Redesigning a minibinder against a tetratricopeptide repeat protein

The target was a tetratricopeptide repeat protein from Zunongwangia, or possibly one domain of it. Its binding site was a helical surface of hydrophobic and charged side chains, bordered by an acidic loop.

Target sequence: MNKIILIFILVTSFTYGQNQKINKDNPGTTKTDDYLEEDWRELSKHGQHVEAASELIFLSMSDSTRNKHADYWHIGQVYAFDNQYKKAVFYIKESMKGKSENDDEQFWWYYKGILAFLQKNKNELKKYYDLLEKNHTSYYSNNAKVLKRLFENFEEPYSQAYPK

The starting design, an 88-residue minibinder, met this site mainly through its second and third helices.

Starting sequence: MSEEEKKKKKNEKKVEKIVKEMDKLIKEFFGPGGGKFKKKSPKERREKLKLLKKLIRKFVRVSNDEDGPRKLLRVIDMFEEYIPEARQ

In silico complex, binder last:
């Protein structure tokens, strides 16, 4: 139950509160005085995806208490938002390395659907979109919405196809 | 050699240099037992961590899609082995 996959689901849809400082009057300037505490979610939110990726990599390196599987998933996601599909695929695959599909089948459908989009395989995306659409629990409803939008907007870049 | 092949080879060379610089920084200041890093002032610790962060940013900007991410994962694994003491 409390597998690494649960953390990834929270991260893909409900991560606004984790490790995030409340922005002050000048959101971009509140982090310039401390390079060790940049908010990668705010960087990515403002389109600075490469900077977000580098911050996540640094955090993953410098803080042994962090969940590296979650970190690698986030790195893959920000590369996907930057439309750098090969790097996104690499990190997303690394985030799931050593995990079993039996631990969380519906998240694995989501993961394979995300990969399918990034690898431009529409038939594979449809397979996992259909599986989630028909079978998702309430916990995975946002993941199902993501795959739906990716399928419906397959010809668009990930940054445009991914639901806001 | 095509323009694409020249750019790829130049970037691979840059990536290798950056990885070597990160490896050297990690071994010298973050090595086993928290060596030099543990004995440094808080200001100097922050300066070296800022340097490492800057190197990571350079790496991310110049790396290609094939070997860069894998090389960085090896650096992360090595850093994790050394760093628990450095964060104290």
């Amino acid at each position: 139950m409390n597998k690494i996959i649960l953390i990834f689901i929270l991260v893909t849809s409900f991560t606004y509160g984790q490790n995030q400082k409340i922005n002050k009057d000048n959101p971009g300037t509140t982090k310039t005085d401390d390079y060790l505490e940049e908010d990668w979610r705010e960087l990515s939110k403002h389109g600075q995806h490469v900077e977000a990726a580098s911050e996540l990599i640094f955090l993953s390196m410098s803080d042994s208490t962090r969940n590296k599987h979650a970190d690698y998933w986030h790195i893959g996601q920000v590369y996907a938002f930057d439309n750098q599909y090969k790097k996104a695929v690499f990190y997303i695959k690394e985030s799931m390395k050593g995990k079993s599909e039996n631990d969380d089948e519906q998240f694995w459908w989501y993961y394979k659907g995300i990969l399918a989009f990034l690898q431009k395989n529409k038939n594979e995306l449809k397979k996992y979109y259909d599986l989630l659409e028909k079978n998702h629990t309430s916990y995975y409803s946002n993941n199902a919405k993501v795959l739906k939008r990716l399928f419906e907007n397959f010809e668009e870049p990930y940054s445009q196809a991914y639901p806001k | 050699m095509s323009e694409e092949e020249k750019k790829k080879k130049k970037n691979e060379k840059k990536v290798e240099k950056i990885v070597k610089e990160m490896d050297k920084l990690i071994k010298e200041f973050f090595g086993p037992g928290g060596g030099k890093f543990k004995k440094k002032s808080p200001k100097e610790r922050r300066e070296k961590l800022k340097l490492l962060k800057k190197l990571i940013r350079k790496f991310v900007r110049v790396s290609n899609d094939e070997d860069g991410p894998r090389k960085l994962l090896r650096v992360i694994d090595m850093f994790e082995e050394y760093i628990p003491e450095a964060r104290q």

All structures and outcomes here were computed rather than measured, and real binding may differ.

The first candidate was L49I+L72W+I76K. Binder Leu49, in helix 2, had touched target Phe58, while Leu72 and Ile76, in helix 3, had touched target Ile57 and Met61, respectively. Against the running best, the predicted outcome was a wash, and the changes were set aside. Trp72 reached additionally to target Met61, Tyr72, Phe90 and Tyr91, Ile49 added Asp34 and Tyr35, and Lys76 stayed on Met61. Contacts lost by neighboring binder residues may have offset this extra coverage.

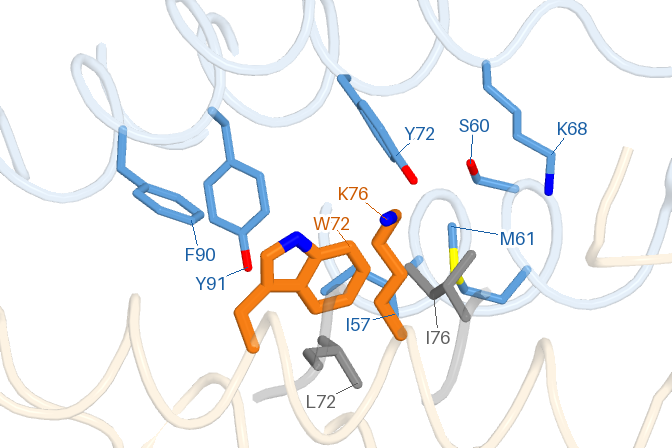
L72W and I76K near target Ile57, Met61, Tyr72, Phe90 and Tyr91, with old side chains gray, new ones orange and target residues blue. Throughout, dashed lines are the polar contacts of just the one model drawn; the description keeps to bonds found in a majority of the models.

In R57H+D65E, the helix 2 arginine had formed a salt bridge with target Glu38 and a hydrogen bond with Ser54, and the loop aspartate had lain against target Lys86 and Lys87. On this prediction, binding was essentially no different, so the start was retained. His57 lost the salt bridge but kept the hydrogen bond, and Glu65 kept both lysines, suggesting that this bridge was dispensable here.

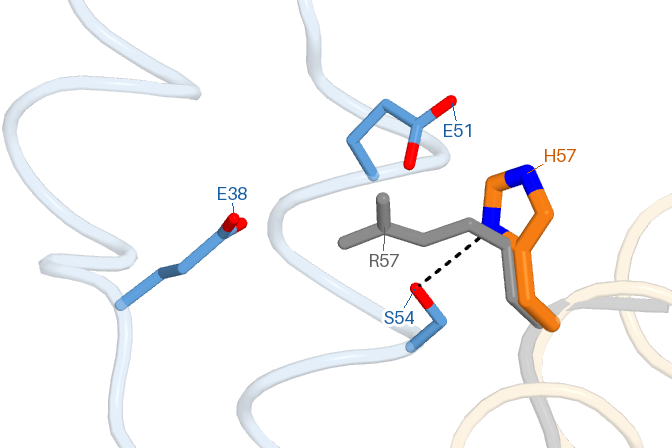
R57H beside target Glu38, Glu51 and Ser54.

N64Q+E80M altered a loop asparagine that grazed target Lys87 and a helix 3 glutamate paired with target Lys68. The variant was expected to bind less tightly than the running best and was dropped. No reliable pose emerged. Removing the charge pair was a plausible cause, although the two changes could not be separated.

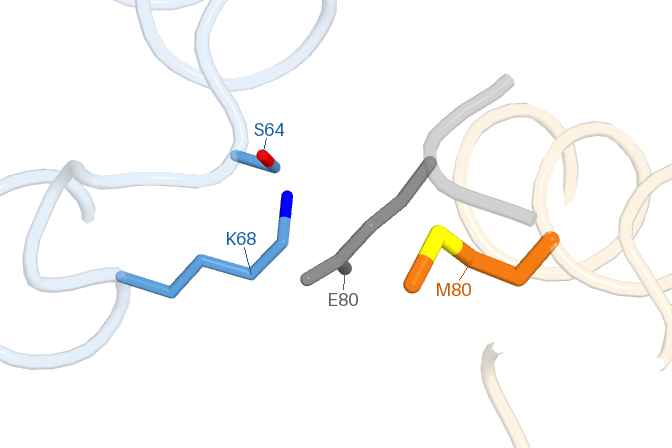
E80M laid onto the earlier pose, near target Ser64 and Lys68.

K50R+V60P changed two helix 2 residues, which had rested on target Tyr35 and Ser54, respectively. Its predicted binding was far weaker than that of the running best, and it was discarded without a dependable pose. Proline lacks the backbone hydrogen a helix needs, so Pro60 probably disturbed helix 2.

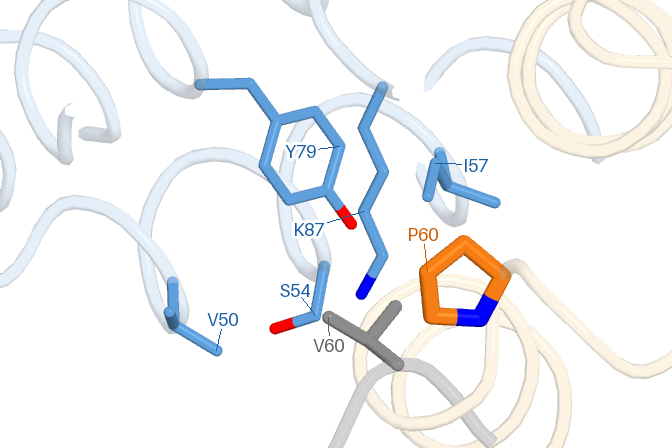
V60P beside target Val50, Ser54 and Ile57.

D65P replaced the loop aspartate next to target Lys86 and Lys87. In the model, it left complex formation about unaffected and was not adopted. Pro65 touched only Lys87, and binder Ser63 lost its backbone hydrogen bond to that lysine. The loop apparently needed no acid at this position.

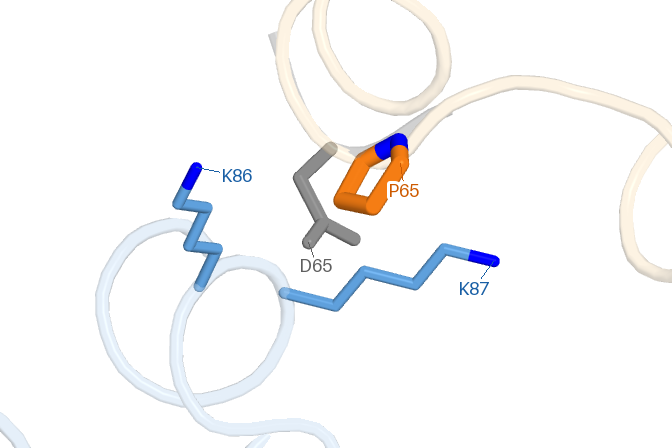
D65P beside target Lys86 and Lys87.

L49F+D77K changed the leucine on target Phe58 and a helix 3 aspartate with no lasting target contact. The predicted outcome was a gain, and this became the running best. Phe49 lay against both target Tyr35 and Phe58, while Lys77 made no consistent contact. Aromatic packing was the likelier explanation, though an effect of the charge reversal could not be excluded.

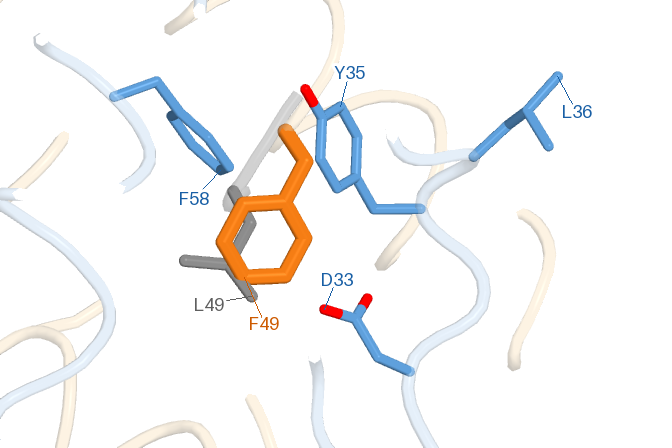
L49F among target Asp33, Tyr35, Leu36 and Phe58.

P69D replaced a helix 3 proline that sat against target Phe90 and Tyr91. On this prediction, binding became far stronger, and the change was carried forward. Asp69 kept both aromatic neighbors while adding a salt bridge to target Lys87 and a hydrogen bond to Tyr91. The carboxylate appeared to satisfy polar groups that proline could not.

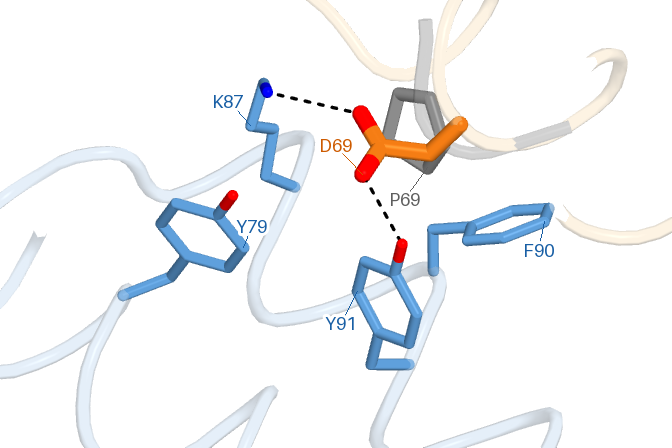
P69D among target Tyr79, Lys87, Phe90 and Tyr91.

In V60A+I76M, the valine had touched target Val50 and Ser54, and the isoleucine only target Met61. The variant was expected to bind more tightly and became the running best. Ala60 barely met the target, whereas Met76 spanned target Ile57, Met61 and Tyr72, and binder Arg57 regained its hydrogen bond to Ser54. Flexible methionine may have filled the hydrophobic patch better, or alanine may have let helix 2 settle.

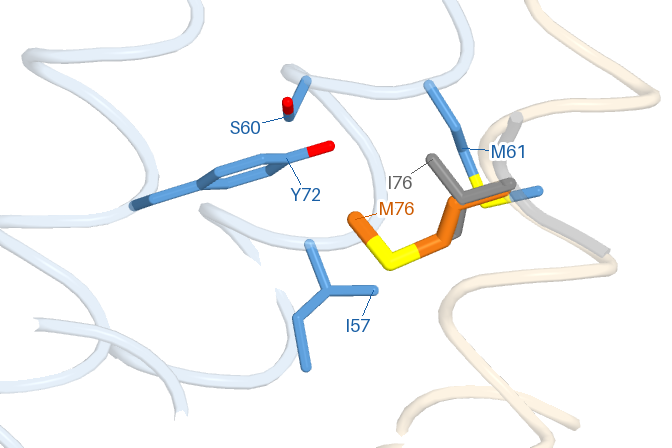
I76M near target Ile57, Met61 and Tyr72, with the old binder laid onto the new pose.

R46E+E80D changed a helix 2 arginine touching target Asp34 and the glutamate against target Lys68. Its computed binding was weaker than that of the running best, so it was rejected. Asp80 formed a salt bridge with Lys68, but Glu46 had no stable partner, and binder Arg45 and Phe49 both lost target Asp34. The acidic loop probably repelled the new glutamate.

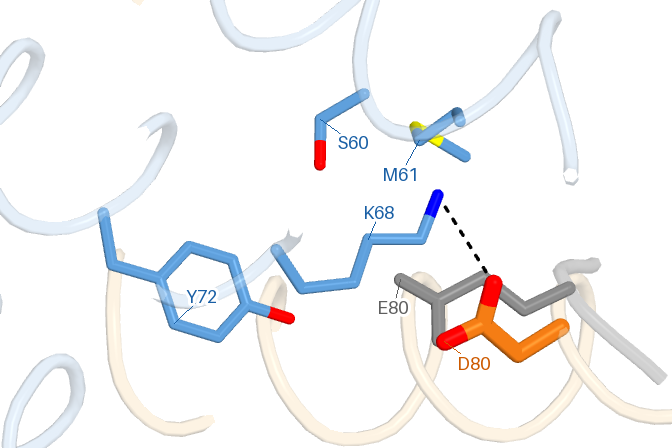
E80D near target Met61, Lys68 and Tyr72.

In S63Y+E80T, the loop serine had hydrogen-bonded to target Lys87, and the glutamate had again lain against target Lys68. The pair seemed to disfavor complex formation in the model and was not kept. Tyr63 touched target Lys86 instead, and Thr80 bonded to the backbone of target Met61. Binder Asp69 also lost packing against Lys87, so weakened ties to either Lys87 or Lys68 may have been responsible.

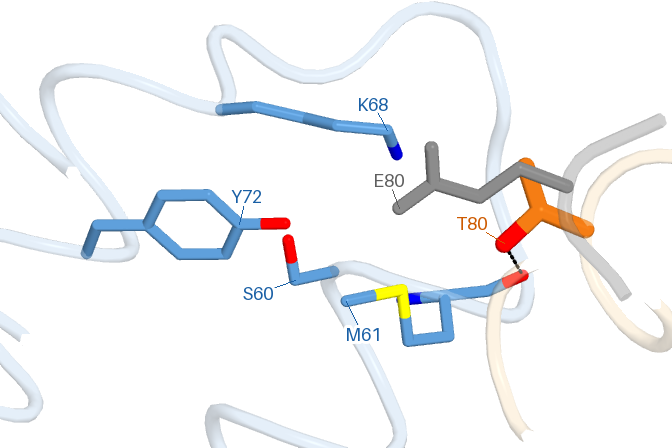
E80T near target Met61, Lys68 and Tyr72.

F49V+R61K altered the phenylalanine on target Asp34, Tyr35 and Phe58 and a helix 2 arginine paired with target Glu51. The predicted outcome was a loss, leaving the running best in place. Val49 touched only target Leu36 and Phe58, Lys61 lost the Glu51 pairing, and salt bridges from binder Arg45 and Lys53 disappeared. The shorter side chains seemed to loosen the hold of helix 2.

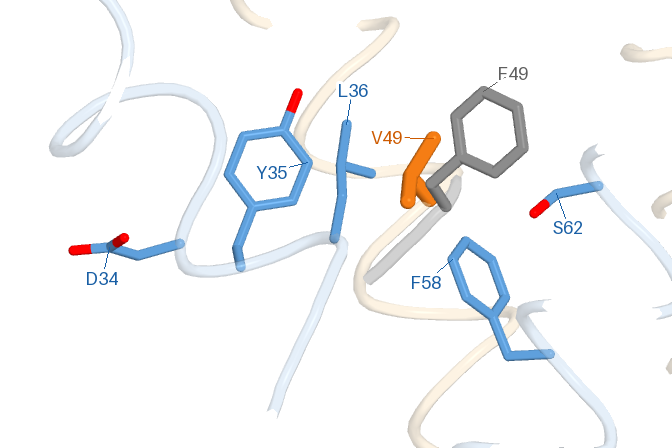
F49V among target Asp34, Tyr35, Leu36 and Phe58.

In K53Y+R87Y, the helix 2 lysine had bridged to target Glu38 and Glu55 and bonded to the Leu36 backbone, while the helix 3 arginine had paired with target Asp34. On this prediction, binding became weaker, and neither change was kept. Tyr53 lay against target Tyr35, Leu36, Glu55 and Phe58, and Tyr87 only brushed Ser62. Ring packing apparently could not replace charge pairing on this acidic surface.

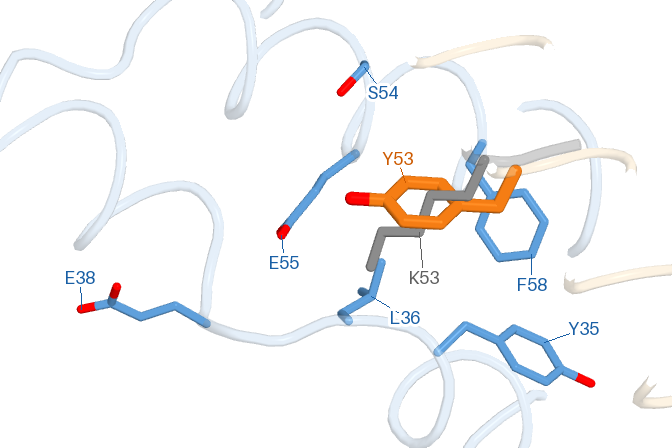
K53Y among target Tyr35, Leu36, Glu38, Glu55 and Phe58.

I56Y+A60F+E66Q changed the helix 2 isoleucine on target Ser54, Ile57 and Phe58, the lightly engaged alanine, and a helix 3 glutamate on target Lys86 and Phe90. The variant was expected to bind far less tightly and was discarded. Both new rings contacted target Ser54 and Ile57, and Gln66 lost Phe90. The pose shifted, pulling binder Arg45, Arg46 and Phe49 off target Asp34. The rings were probably too bulky for the center of the interface.

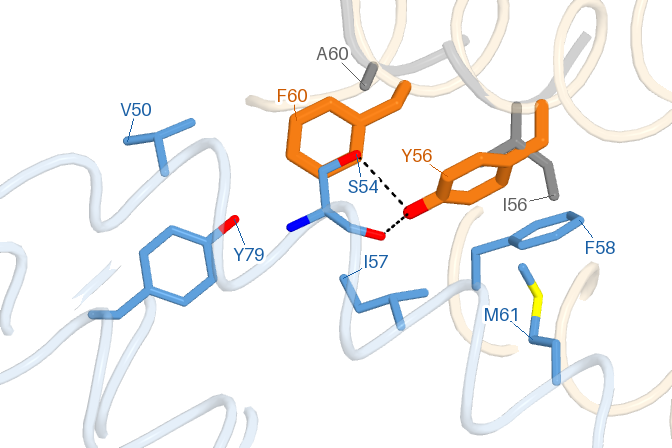
I56Y and A60F near target Val50, Ser54, Ile57 and Phe58, with the old binder laid onto the new pose.

I56V+E80D+P84G changed that same isoleucine, the glutamate on target Lys68, and a helix 3 proline grazing target Ser64. Its predicted binding was stronger, and it became the running best. Val56 kept target Ser54 and Ile57 but lost Phe58, Asp80 touched Ser64 and bridged to Lys68, and Gly84 remained peripheral. The salt bridge may have helped, but the contacts did not single out a cause. This result did suggest that R46E had been the liability in the earlier pairing with E80D.

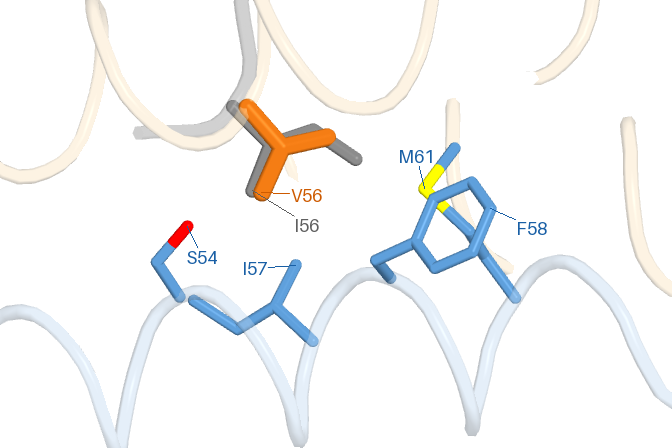
I56V beside target Ser54, Ile57, Phe58 and Met61.

R45I replaced a helix 2 arginine that formed a salt bridge with target Asp34. In the model, it disfavored complex formation and was rejected. Ile45 found no lasting contact, binder Arg46 lost target Asp33 and Asp34, and binder Phe49 also lost Asp34. Arg45 thus appeared to anchor its neighbors to the acidic loop.

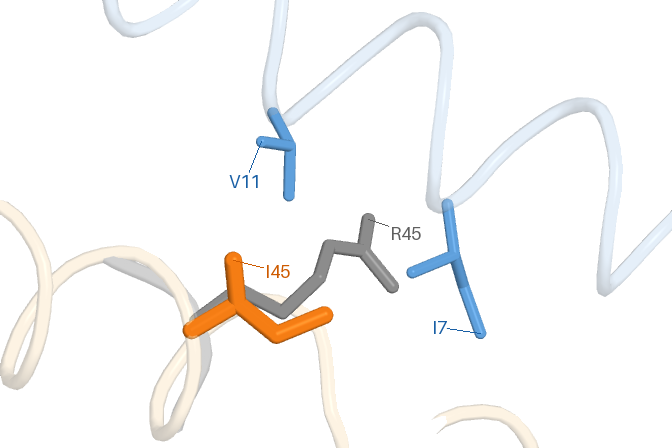
R45I with target Ile7 and Val11, the old binder laid onto the new pose.

F59M+R70Y changed a helix 2 phenylalanine that brushed target Lys87 and a helix 3 arginine lying on target Phe90. The predicted outcome was a large loss, and the running best stood. No trustworthy pose was obtained, so contacts could not explain the result. Phe59 may have supported the binder's own fold, or Arg70 may have suited the neighboring aromatic ring better than tyrosine did.

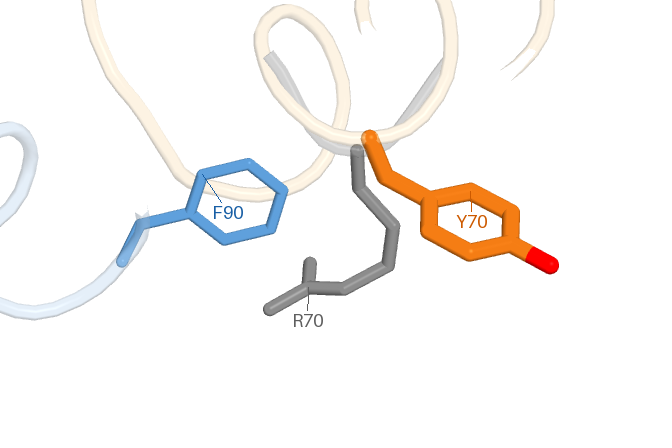
R70Y beside target Phe90.

The best design overall therefore carried L49F+I56V+V60A+P69D+I76M+D77K+E80D+P84G. It had a confidently modelled interface and was predicted to bind far better than the start.

Final sequence: MSEEEKKKKKNEKKVEKIVKEMDKLIKEFFGPGGGKFKKKSPKERREKFKLLKKLVRKFARVSNDEDGDRKLLRVMKMFDEYIGEARQ

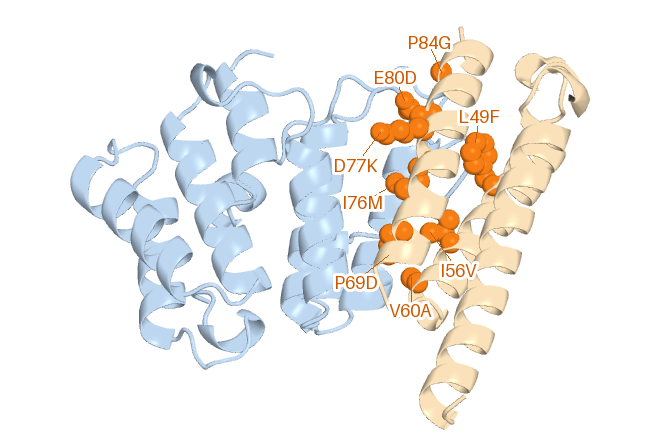
The final complex, with the target pale blue, the binder pale orange and side chains that differ from the start as orange spheres.

The predictions favored positive side chains at binder positions 45, 46 and 53, facing target Asp33, Asp34, Glu38 and Glu55, with an aromatic ring at 49 against target Tyr35 and Phe58. They favored compact residues at binder 56 and 60, over target Ser54, and methionine at 76 on target Ile57 and Met61. On the basic side of the site, they favored aspartate at binder 69 for target Lys87 and Tyr91, supported by Ser63, and an acid at 80 for target Lys68. Only Asp69 and Arg45 had their value isolated by single changes, and the other preferences were inferred from combinations. The designs that fared badly argued against proline within helix 2, bulky rings at 56 and 60, loss of positive charge beside the acidic loop, and replacing binder Phe59 and Arg70 together.